# Shaping a minibinder for a bacterial cyclophilin-like protein

A tryptophan, the only one in the target's sequence, sat on a strand within the binding site, in the company of leucine, tyrosine, phenylalanine and several charged residues. The target was a bacterial cyclophilin-like domain-containing protein, and the binder a helical miniprotein of 68 residues. Every structure and every effect on binding described here was predicted by computer, not measured.

Target sequence: MKIQIKAKDAVLTATLSDSEAACDFASLLPLPLTMNDLFRREKYAHLPRAISEGGKRTHTYEVGDIAYWPPGPDVAIFYRHDGQRIPQPGIVVLGRIDSGVDVFDVPGSTSVTIALISGAQGRR

Starting binder: SEELQEEIMDLIEAALEDLGITGLSLGQLAAVFEGVKEYMEINEYDPEDFDEYVEIAKEIIEEVIASN

Predicted complex (target, then binder):
């Protein structure tokens, strides 16, 4: 399942996992979000509701990961790795940005719109 | 610094455990982190004072939660 992330200066694509959490996240789209910065490693935003935690739960992350933080409930995009672990209860991985995640490596808030890409394969 | 970030997170995690809180939203965590950091910088934090600063972190956590 593919999504797009429209930022002011770029449109990115990402691939969601096939987990229950990722499917439930997709059911919220389209989402306009103001994403705030945490630790110069991730952008995050509050979700309008909690979603399924059915998926890969982890305390580590990779650059490009899109993740769910249940205590928010929040969504996060990791754009830089700082060597730190994620505290309890960990994150639930939703997917990964295909390319261009470094557009998020800016200070402060970033406005995005996250939306499903239509099911048409190979549309270019 | 990364050493400072790790120490602040250790304080916050210890404080959350003492309060019986299982997690904060990322907005709350960001606010608590900045409050603890500011207090440490003003008071010239020494790692020997860890337990004292855990009590400070607990107060900051409670204040941030109550401001909702």
């Amino acid at each position: 399942m593919k999504i797009q992330i429209k930022a002011k200066d770029a449109v990115l694509t990402a691939t969601l996992s096939d987990s229950e959490a990722a499917c439930d996240f997709a059911s919220l789209l389209p989402l306009p979000l103001t994403m705030n910065d945490l630790f110069r490693r991730e952008k995050y935003a509050h979700l309008p509701r909690a979603i399924s935690e059915g998926g890969k739960r982890t305390h580590t992350y990779e650059v490009g990961d899109i993740a769910y933080w249940p205590p928010g409930p929040d969504v996060a995009i990791f754009y830089r790795h700082d060597g730190q672990r994620i505290p309890q209860p960990g994150i639930v991985v939703l997917g990964r940005i295909d390319s261009g995640v470094d557009v998020f490596d800016v200070p402060g808030s970033t406005s995005v719109t996250i939306a499903l890409i239509s099911g048409a394969q190979g549309r270019r | 610094s990364e050493e400072l970030q790790e120490e602040i997170m250790d304080l916050i995690e210890a404080a959350l455990e003492d309060l019986g809180i299982t997690g904060l939203s990322l907005g709350q965590l960001a606010a608590v982190f900045e409050g603890v950091k500011e207090y440490m910088e003003i008071n010239e934090y020494d790692p020997e004072d860890f337990d004292e600063y855990v009590e400070i972190a607990k107060e900051i956590i409670e204040e941030v939660i109550a401001s909702n």

In the starting model, the binder's first helix laid Gln5 and Met9 against target Phe39, and Glu13 against target Pro87. In the following loop, the backbone of binder residue 24 hydrogen-bonded to the target's tryptophan, Trp69. The second helix set Leu26 among target Leu38, Tyr44, Trp69 and Asp74, and brought Phe33 to target Phe39. Each design below made its replacements in the best binder so far and was judged against it.

## Glu13Met and Leu26Ile

Glu13Met with Leu26Ile performed about as well as the starting binder in silico, and neither was kept. Methionine rested on target Pro87, as glutamate had. Isoleucine preserved leucine's packing against target Leu38, Tyr44, Trp69 and Asp74, along with the backbone hydrogen bond to Asp74. This pocket apparently accepted a differently branched hydrocarbon of the same size.

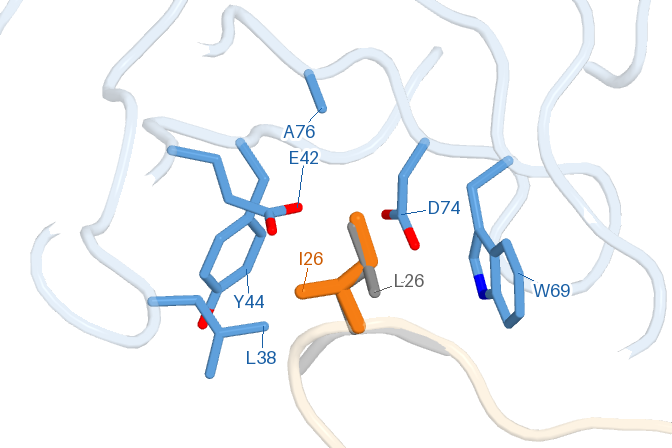
Binder Leu26Ile among target Leu38, Tyr44, Trp69 and Asp74, with the old side chain gray, the new one orange and target residues blue. Here and below, any dashes link polar atoms that lie close in one sampled model; only those that persist from model to model count as bonds in the text.

## Met9Phe and Leu26Glu

The design carrying Met9Phe and Leu26Glu underperformed badly in silico. It had no reliable bound structure, so its contacts could not be read. Placing a carboxylate in a largely hydrophobic pocket, beside the acidic target Asp74, was a plausible cause, although the new ring at binder position 9 may have contributed.

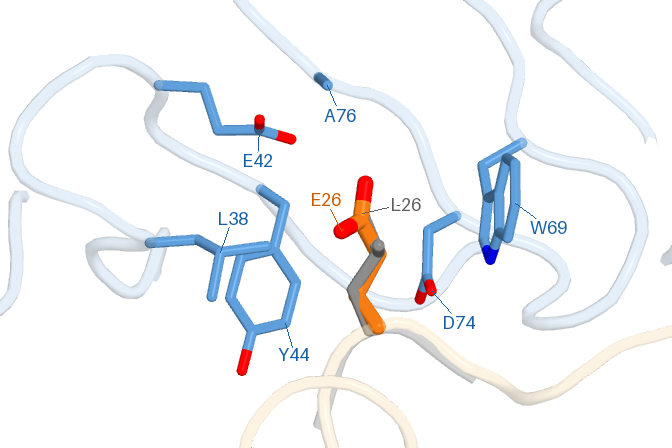
Binder Leu26Glu with target Leu38, Tyr44, Trp69 and Asp74.

## Gln5Trp and Ser25Leu

Together, Gln5Trp and Ser25Leu underperformed the starting binder by a wide margin in silico. Tryptophan stayed on target Phe39 and reached Gln84 and Arg85, but gave up glutamine's hydrogen bond to target Asp82. Leucine lay against target Gly72, as serine had. Broader contact was evidently no guarantee of a better design, and the contacts did not reveal which replacement cost more.

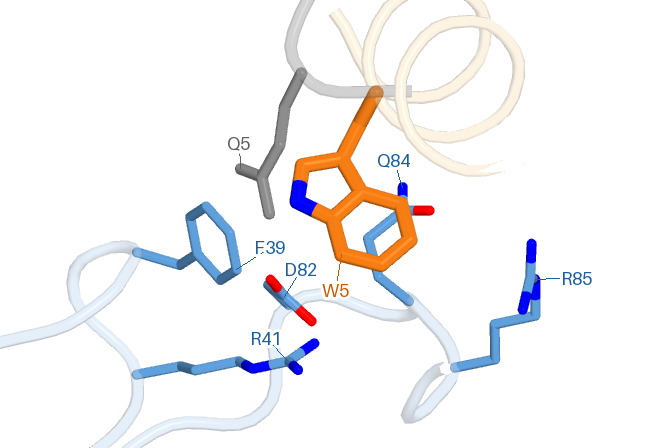
Binder Gln5Trp with target Phe39, Asp82, Gln84 and Arg85.

## Leu24Tyr and Ser25Pro

Leu24Tyr and Ser25Pro, both in the binder's loop, heavily underperformed in silico. No dependable binding arrangement emerged. The original loop had offered its backbone to target Trp69 and touched Gly72. Proline restricts backbone angles and tyrosine adds bulk, so either could have disturbed that fit.

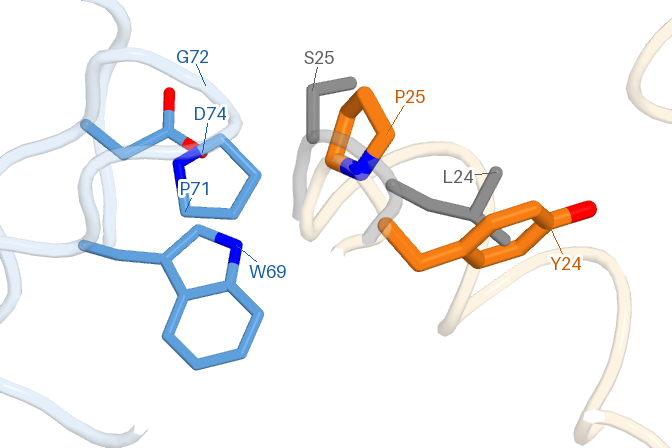
Binder Leu24Tyr and Ser25Pro with target Trp69, Pro71, Gly72 and Asp74.

## Leu24Trp and Leu26Glu

Pairing Leu24Trp with Leu26Glu gave a design that greatly underperformed in silico. Its position on the target was uncertain. Glutamate at binder position 26 had now accompanied this result with different partners, strengthening the suspicion that the pocket disfavored a negative charge. The large ring at position 24 remained a possible culprit too.

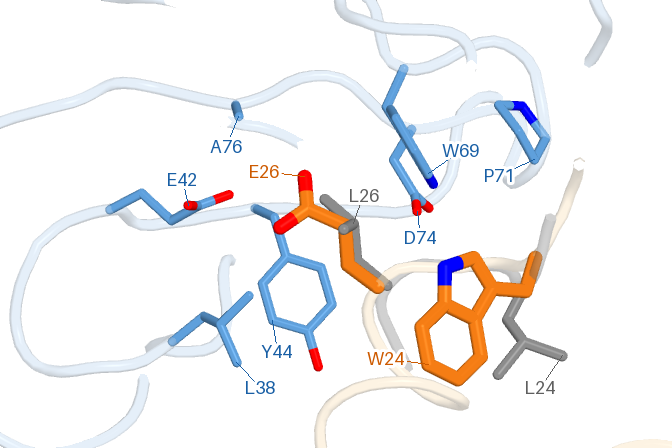
Binder Leu24Trp and Leu26Glu with target Leu38, Tyr44, Trp69, Pro71 and Asp74.

## Gln5Tyr and Glu6Ser

With Gln5Tyr and Glu6Ser, the design outperformed the starting binder in silico and became the best design so far. Tyrosine packed against target Phe39 and Gln84, exchanging the hydrogen bond to Asp82 for one to Arg41. Serine hydrogen-bonded to target Gln84, which glutamate had only grazed. A ring tipped with a hydroxyl seemed well suited to a patch both aromatic and polar, though the credit belonged to the pair. Both replacements were carried forward.

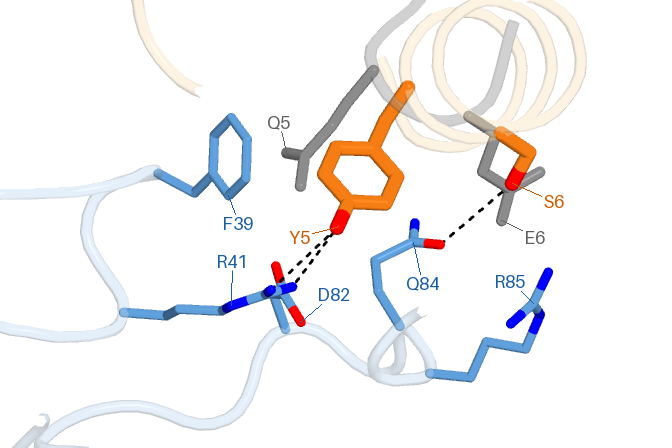
Binder Gln5Tyr and Glu6Ser with target Phe39, Arg41, Asp82 and Gln84.

## Met9Phe and Ser25Asp

Met9Phe combined with Ser25Asp underperformed the best design so far in silico. Phenylalanine added target Phe39 to methionine's contact with Pro87, and aspartate reached target His46 as well as Gly72. Binder Glu2 also gained a backbone hydrogen bond to target Gln84. However, binder Tyr5 lost both its packing on Phe39 and its bond to Arg41, perhaps because the new ring competed for the same surface.

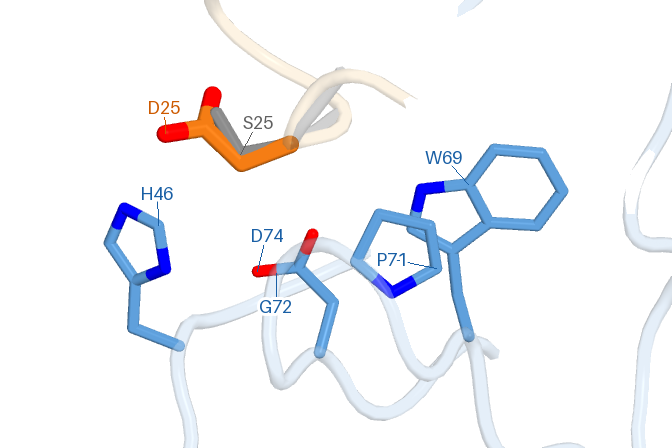
Binder Ser25Asp with target His46, Trp69 and Gly72.

## Tyr5Trp and Phe33Leu

In silico, Tyr5Trp with Phe33Leu underperformed severely. Both new side chains still met target Phe39, but tryptophan lacked tyrosine's contact with Gln84 and its hydrogen bond to Arg41. An indole has no hydroxyl to offer arginine, and leucine presents less flat surface than phenylalanine, so both sides of the grip on Phe39 may have suffered.

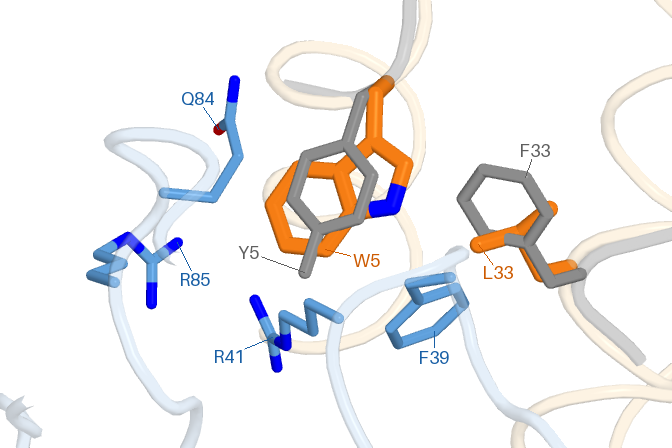
Binder Tyr5Trp and Phe33Leu with target Phe39, Arg41 and Gln84.

## Tyr5Asn and Asp49Glu

The Tyr5Asn and Asp49Glu design underperformed in silico. Asparagine merely brushed target Gln84, leaving Phe39 and Arg41 without the contacts tyrosine had supplied. Binder position 49 had no lasting contact with the target before or after, so the shorter side chain at position 5 was the likelier explanation.

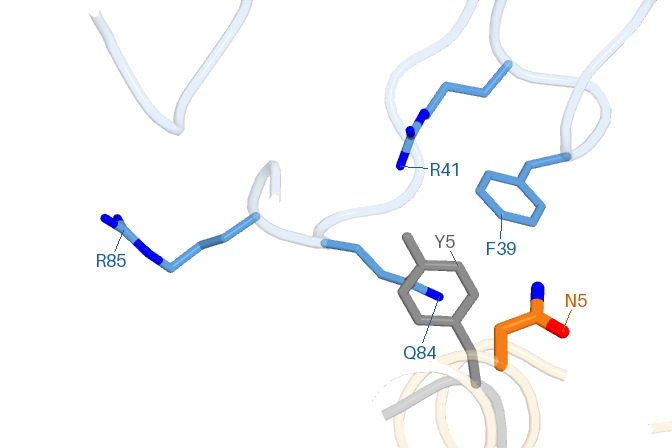
Binder Tyr5Asn with target Phe39, Arg41 and Gln84.

## Glu2Ile and Glu13Gln

Glu2Ile and Glu13Gln roughly matched the best design so far in silico and were not adopted. Binder position 2 scarcely met target Gln84 with either side chain. Glu13 had formed a salt bridge with target Arg85 and rested on Pro87, whereas the neutral glutamine lay against Gln88. The salt bridge appeared dispensable here, possibly because water competes well for exposed charges.

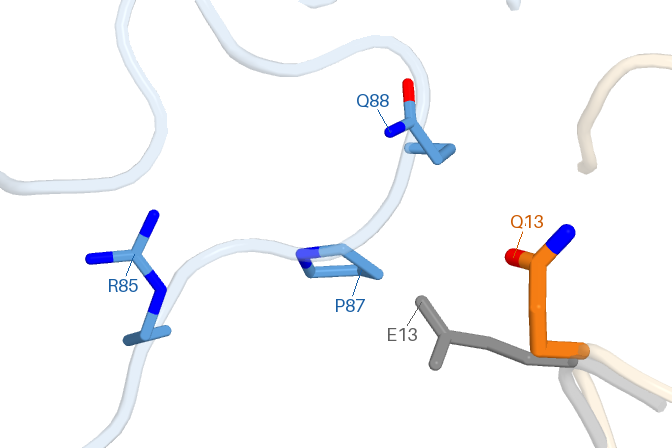
Binder Glu13Gln with target Arg85, Pro87 and Gln88.

## Leu24Val and Gly27Gln

Leu24Val together with Gly27Gln outperformed the best design so far in silico and took its place. Valine maintained the backbone hydrogen bond to target Trp69. Glutamine, early in the second helix, packed against target Tyr44, which glycine had hardly reached, and binder Glu2 gained a backbone hydrogen bond to target Gln84. Glutamine may have helped by covering the tyrosine ring and by favoring a helix more than glycine does, but its share could not be separated from valine's. Both were carried forward.

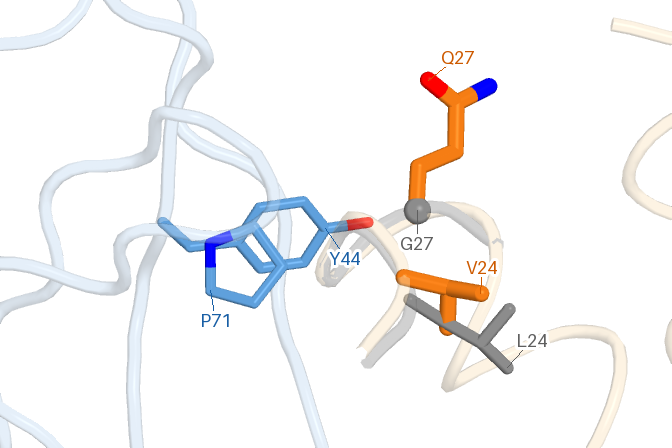
Binder Leu24Val and Gly27Gln with target Tyr44 and Pro71.

## Glu13Arg and Leu26Phe

A design with Glu13Arg and Leu26Phe underperformed sharply in silico. Arginine gave up the salt bridge to target Arg85 and the contacts with Gln88, hydrogen-bonding instead to Gln84 and the Arg85 backbone. Phenylalanine kept leucine's contacts and added target Glu42. Elsewhere, binder Tyr5 switched its hydrogen bond from target Arg41 to Asp82, and binder Met9 left Pro87. An oversized ring in the pocket, or a positive charge near Arg85, could have unsettled the first helix.

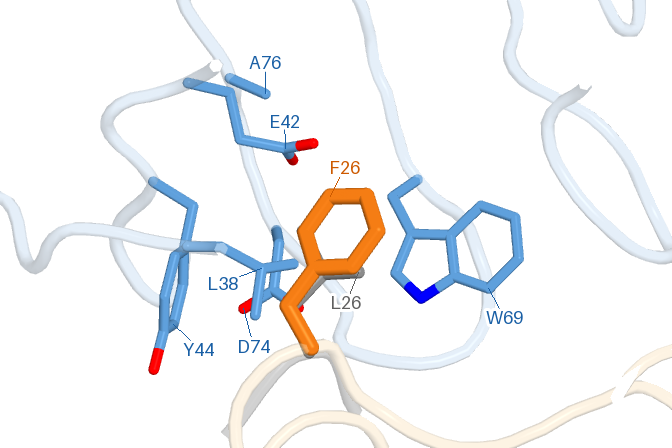
Binder Leu26Phe with target Leu38, Glu42, Tyr44, Trp69 and Asp74.

## Met9Gln and Leu26His

Introducing Met9Gln and Leu26His made the design underperform drastically in silico. No trustworthy complex was obtained. Methionine had covered target Phe39 and Pro87, while leucine had filled the pocket beside Trp69. Making both more polar probably removed much of the incentive to bury these surfaces.

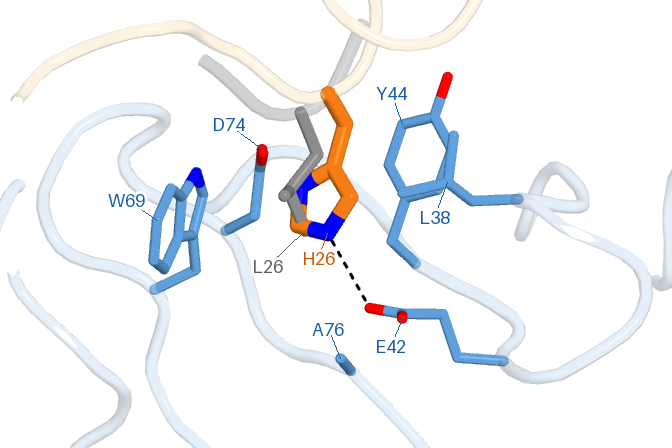
Binder Leu26His with target Leu38, Tyr44, Trp69 and Asp74.

## Ala30Ser and Phe33Arg

Ala30Ser and Phe33Arg, both in the second helix, underperformed by a large margin in silico. Serine, like alanine, only skimmed the target. Arginine still lay on target Phe39, now joined by binder Leu29, but binder Tyr5 lost its packing on Phe39 and Gln84 and its bond to Arg41. A flexible, charged side chain may have been a poor substitute for the ring that shared Phe39 with Tyr5.

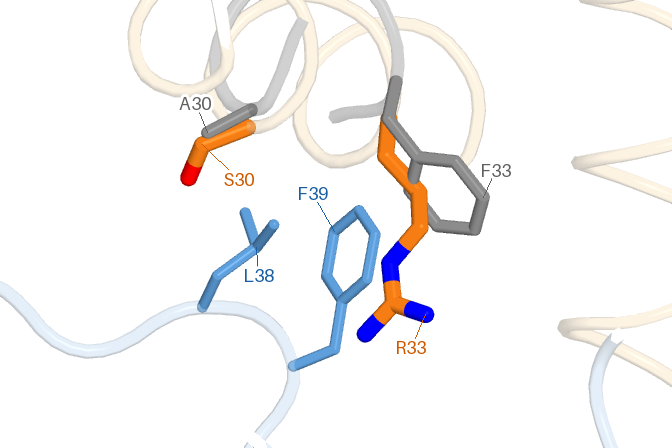
Binder Ala30Ser and Phe33Arg with target Leu38 and Phe39.

## Glu2Tyr and Phe33Gly

The combination of Glu2Tyr and Phe33Gly also greatly underperformed in silico. The binder shifted on the target, and the new tyrosine met target Arg80 in place of the earlier backbone bond to Gln84. Glycine kept almost no contact with target Phe39, binder Tyr5 lost Arg41 and Gln84, and binder Met9 moved from Pro87 to Gln84. Removing the Phe33 ring plausibly loosened the binder's seating, though the new tyrosine could also have drawn it away.

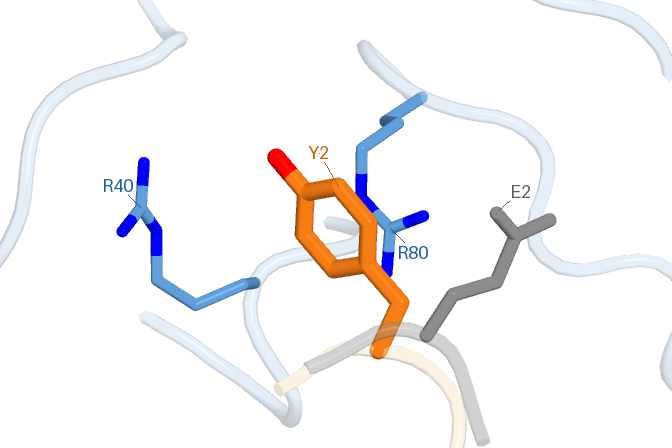
Binder Glu2Tyr with target Arg40 and Arg80, the old binder overlaid on the new pose.

## Tyr5His and Phe33Ile

Tyr5His with Phe33Ile underperformed the best design so far very substantially in silico. Histidine retained target Phe39 and Gln84 but not tyrosine's hydrogen bonds to Arg41 and the Arg85 backbone, presumably for lack of reach. Isoleucine still touched Phe39, yet binder Met9 lost that residue and binder Gln27 lost target Tyr44. Smaller side chains around Phe39 seemed unable to sustain the wider interface.

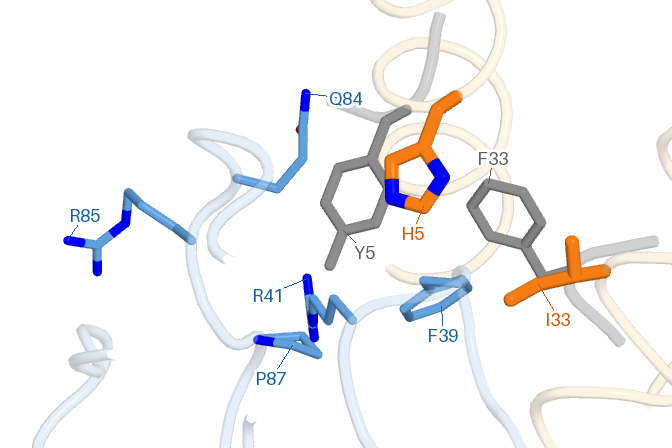
Binder Tyr5His and Phe33Ile with target Phe39, Arg41, Gln84 and Arg85.

## Asp10Glu and Val24Gln

With Asp10Glu and Val24Gln, the design underperformed in silico. Aspartate had formed a salt bridge with target Arg85, but glutamate found no stable partner despite having the same charge, suggesting that length mattered. Glutamine preserved the backbone bond to target Trp69. Binder Ser6 replaced Glu2 in hydrogen-bonding to target Gln84, and binder Met9 came off Phe39. The loss could not be assigned to either replacement alone.

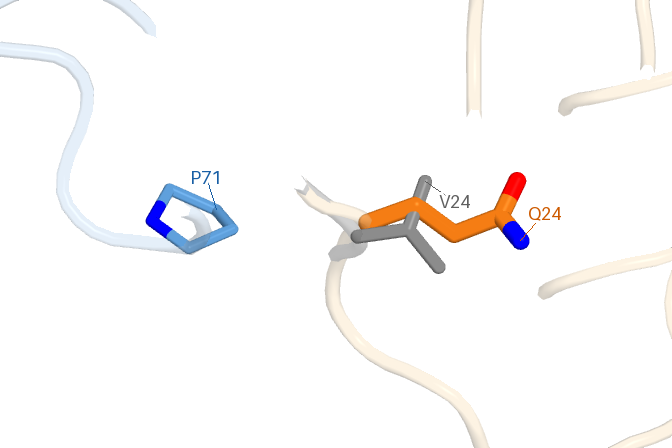
Binder Val24Gln with target Pro71.

## Tyr5Gln and Val24Leu

Tyr5Gln and Val24Leu, which restored the starting residues at both positions, underperformed in silico. Glutamine touched target Phe39 and Gln84 and bonded to Asp82 again, forfeiting tyrosine's hydrogen bonds to Arg41 and the Arg85 backbone. Leucine kept the backbone bond to target Trp69, but binder Met9 lost Phe39 and binder Gln27 lost Tyr44. Ser6 and Gln27 were thus not enough to preserve the full gain.

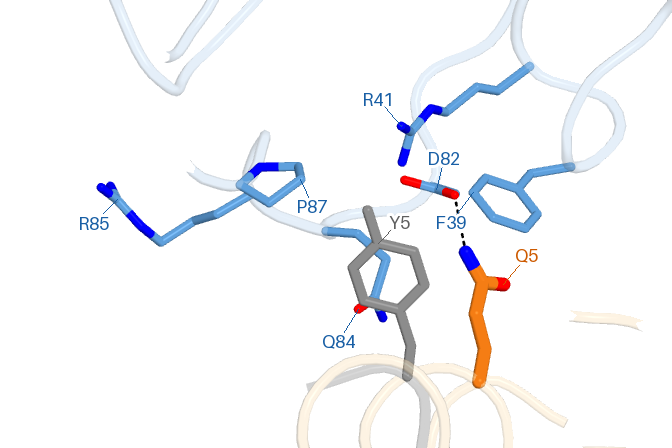
Binder Tyr5Gln with target Phe39, Arg41, Asp82, Gln84 and Arg85.

## Ser1Pro and Leu26Val

The design bearing Ser1Pro and Leu26Val underperformed dramatically in silico. It could not be placed on the target with confidence. Binder Ser1 had made only glancing contact with target Gln84, so suspicion fell mainly on valine. One carbon smaller than leucine or isoleucine, it may have left the pocket beside target Trp69 underfilled.

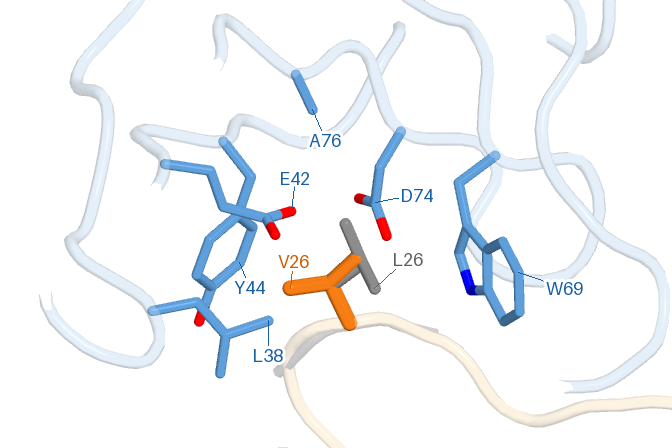
Binder Leu26Val with target Leu38, Tyr44, Trp69 and Asp74.

## What the predictions favored

The best design overall carried Gln5Tyr, Glu6Ser, Leu24Val and Gly27Gln. It far outperformed the starting binder in silico, and its interface was predicted with confidence.

Final binder: SEELYSEIMDLIEAALEDLGITGVSLQQLAAVFEGVKEYMEINEYDPEDFDEYVEIAKEIIEEVIASN

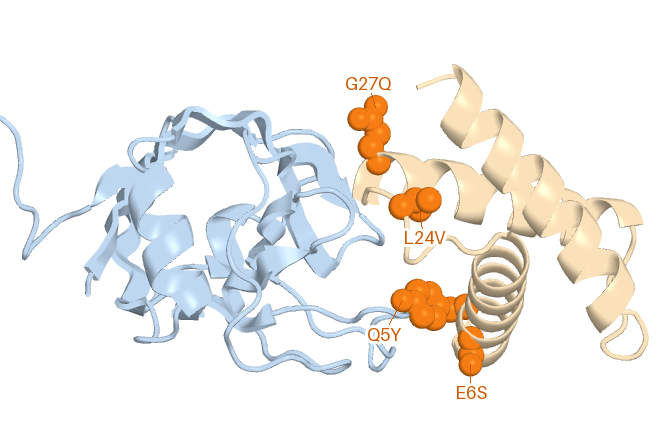
The final complex, with the target pale blue, the binder pale orange and side chains that differ from the start as orange spheres.

Because replacements came in pairs, the preferences at individual positions remained inferences. In the pocket formed by target Leu38, Tyr44, Trp69 and Asp74, the predictions favored a leucine-sized hydrocarbon at binder position 26. Isoleucine was tolerated, whereas designs with valine, phenylalanine, histidine or glutamate fared much worse. Nearby, they favored Gln27 against target Tyr44 and a loop with Val24 and Ser25, its backbone bonded to target Trp69. Large rings at position 24 appeared only in poor designs.

Around target Phe39, the predictions favored binder Tyr5, Met9 and Phe33. Tyrosine combined ring packing with hydrogen bonds to target Arg41 and the Arg85 backbone, which tryptophan, histidine, asparagine and glutamine did not reproduce. Every design that replaced Phe33 fell far behind. At the polar edge, Ser6 accompanied a gain, and Asp10 and Glu13 paired with target Arg85, although position 13 also tolerated neutral side chains.

For predicted binding, this target favored a snugly filled hydrophobic pocket, aromatic rings around its Phe39, and polar groups of suitable reach at the rim. The changes to avoid were charge or a size mismatch in the pocket, loss of the binder's Phe33 ring, and extra bulk that displaced Tyr5 from its partners.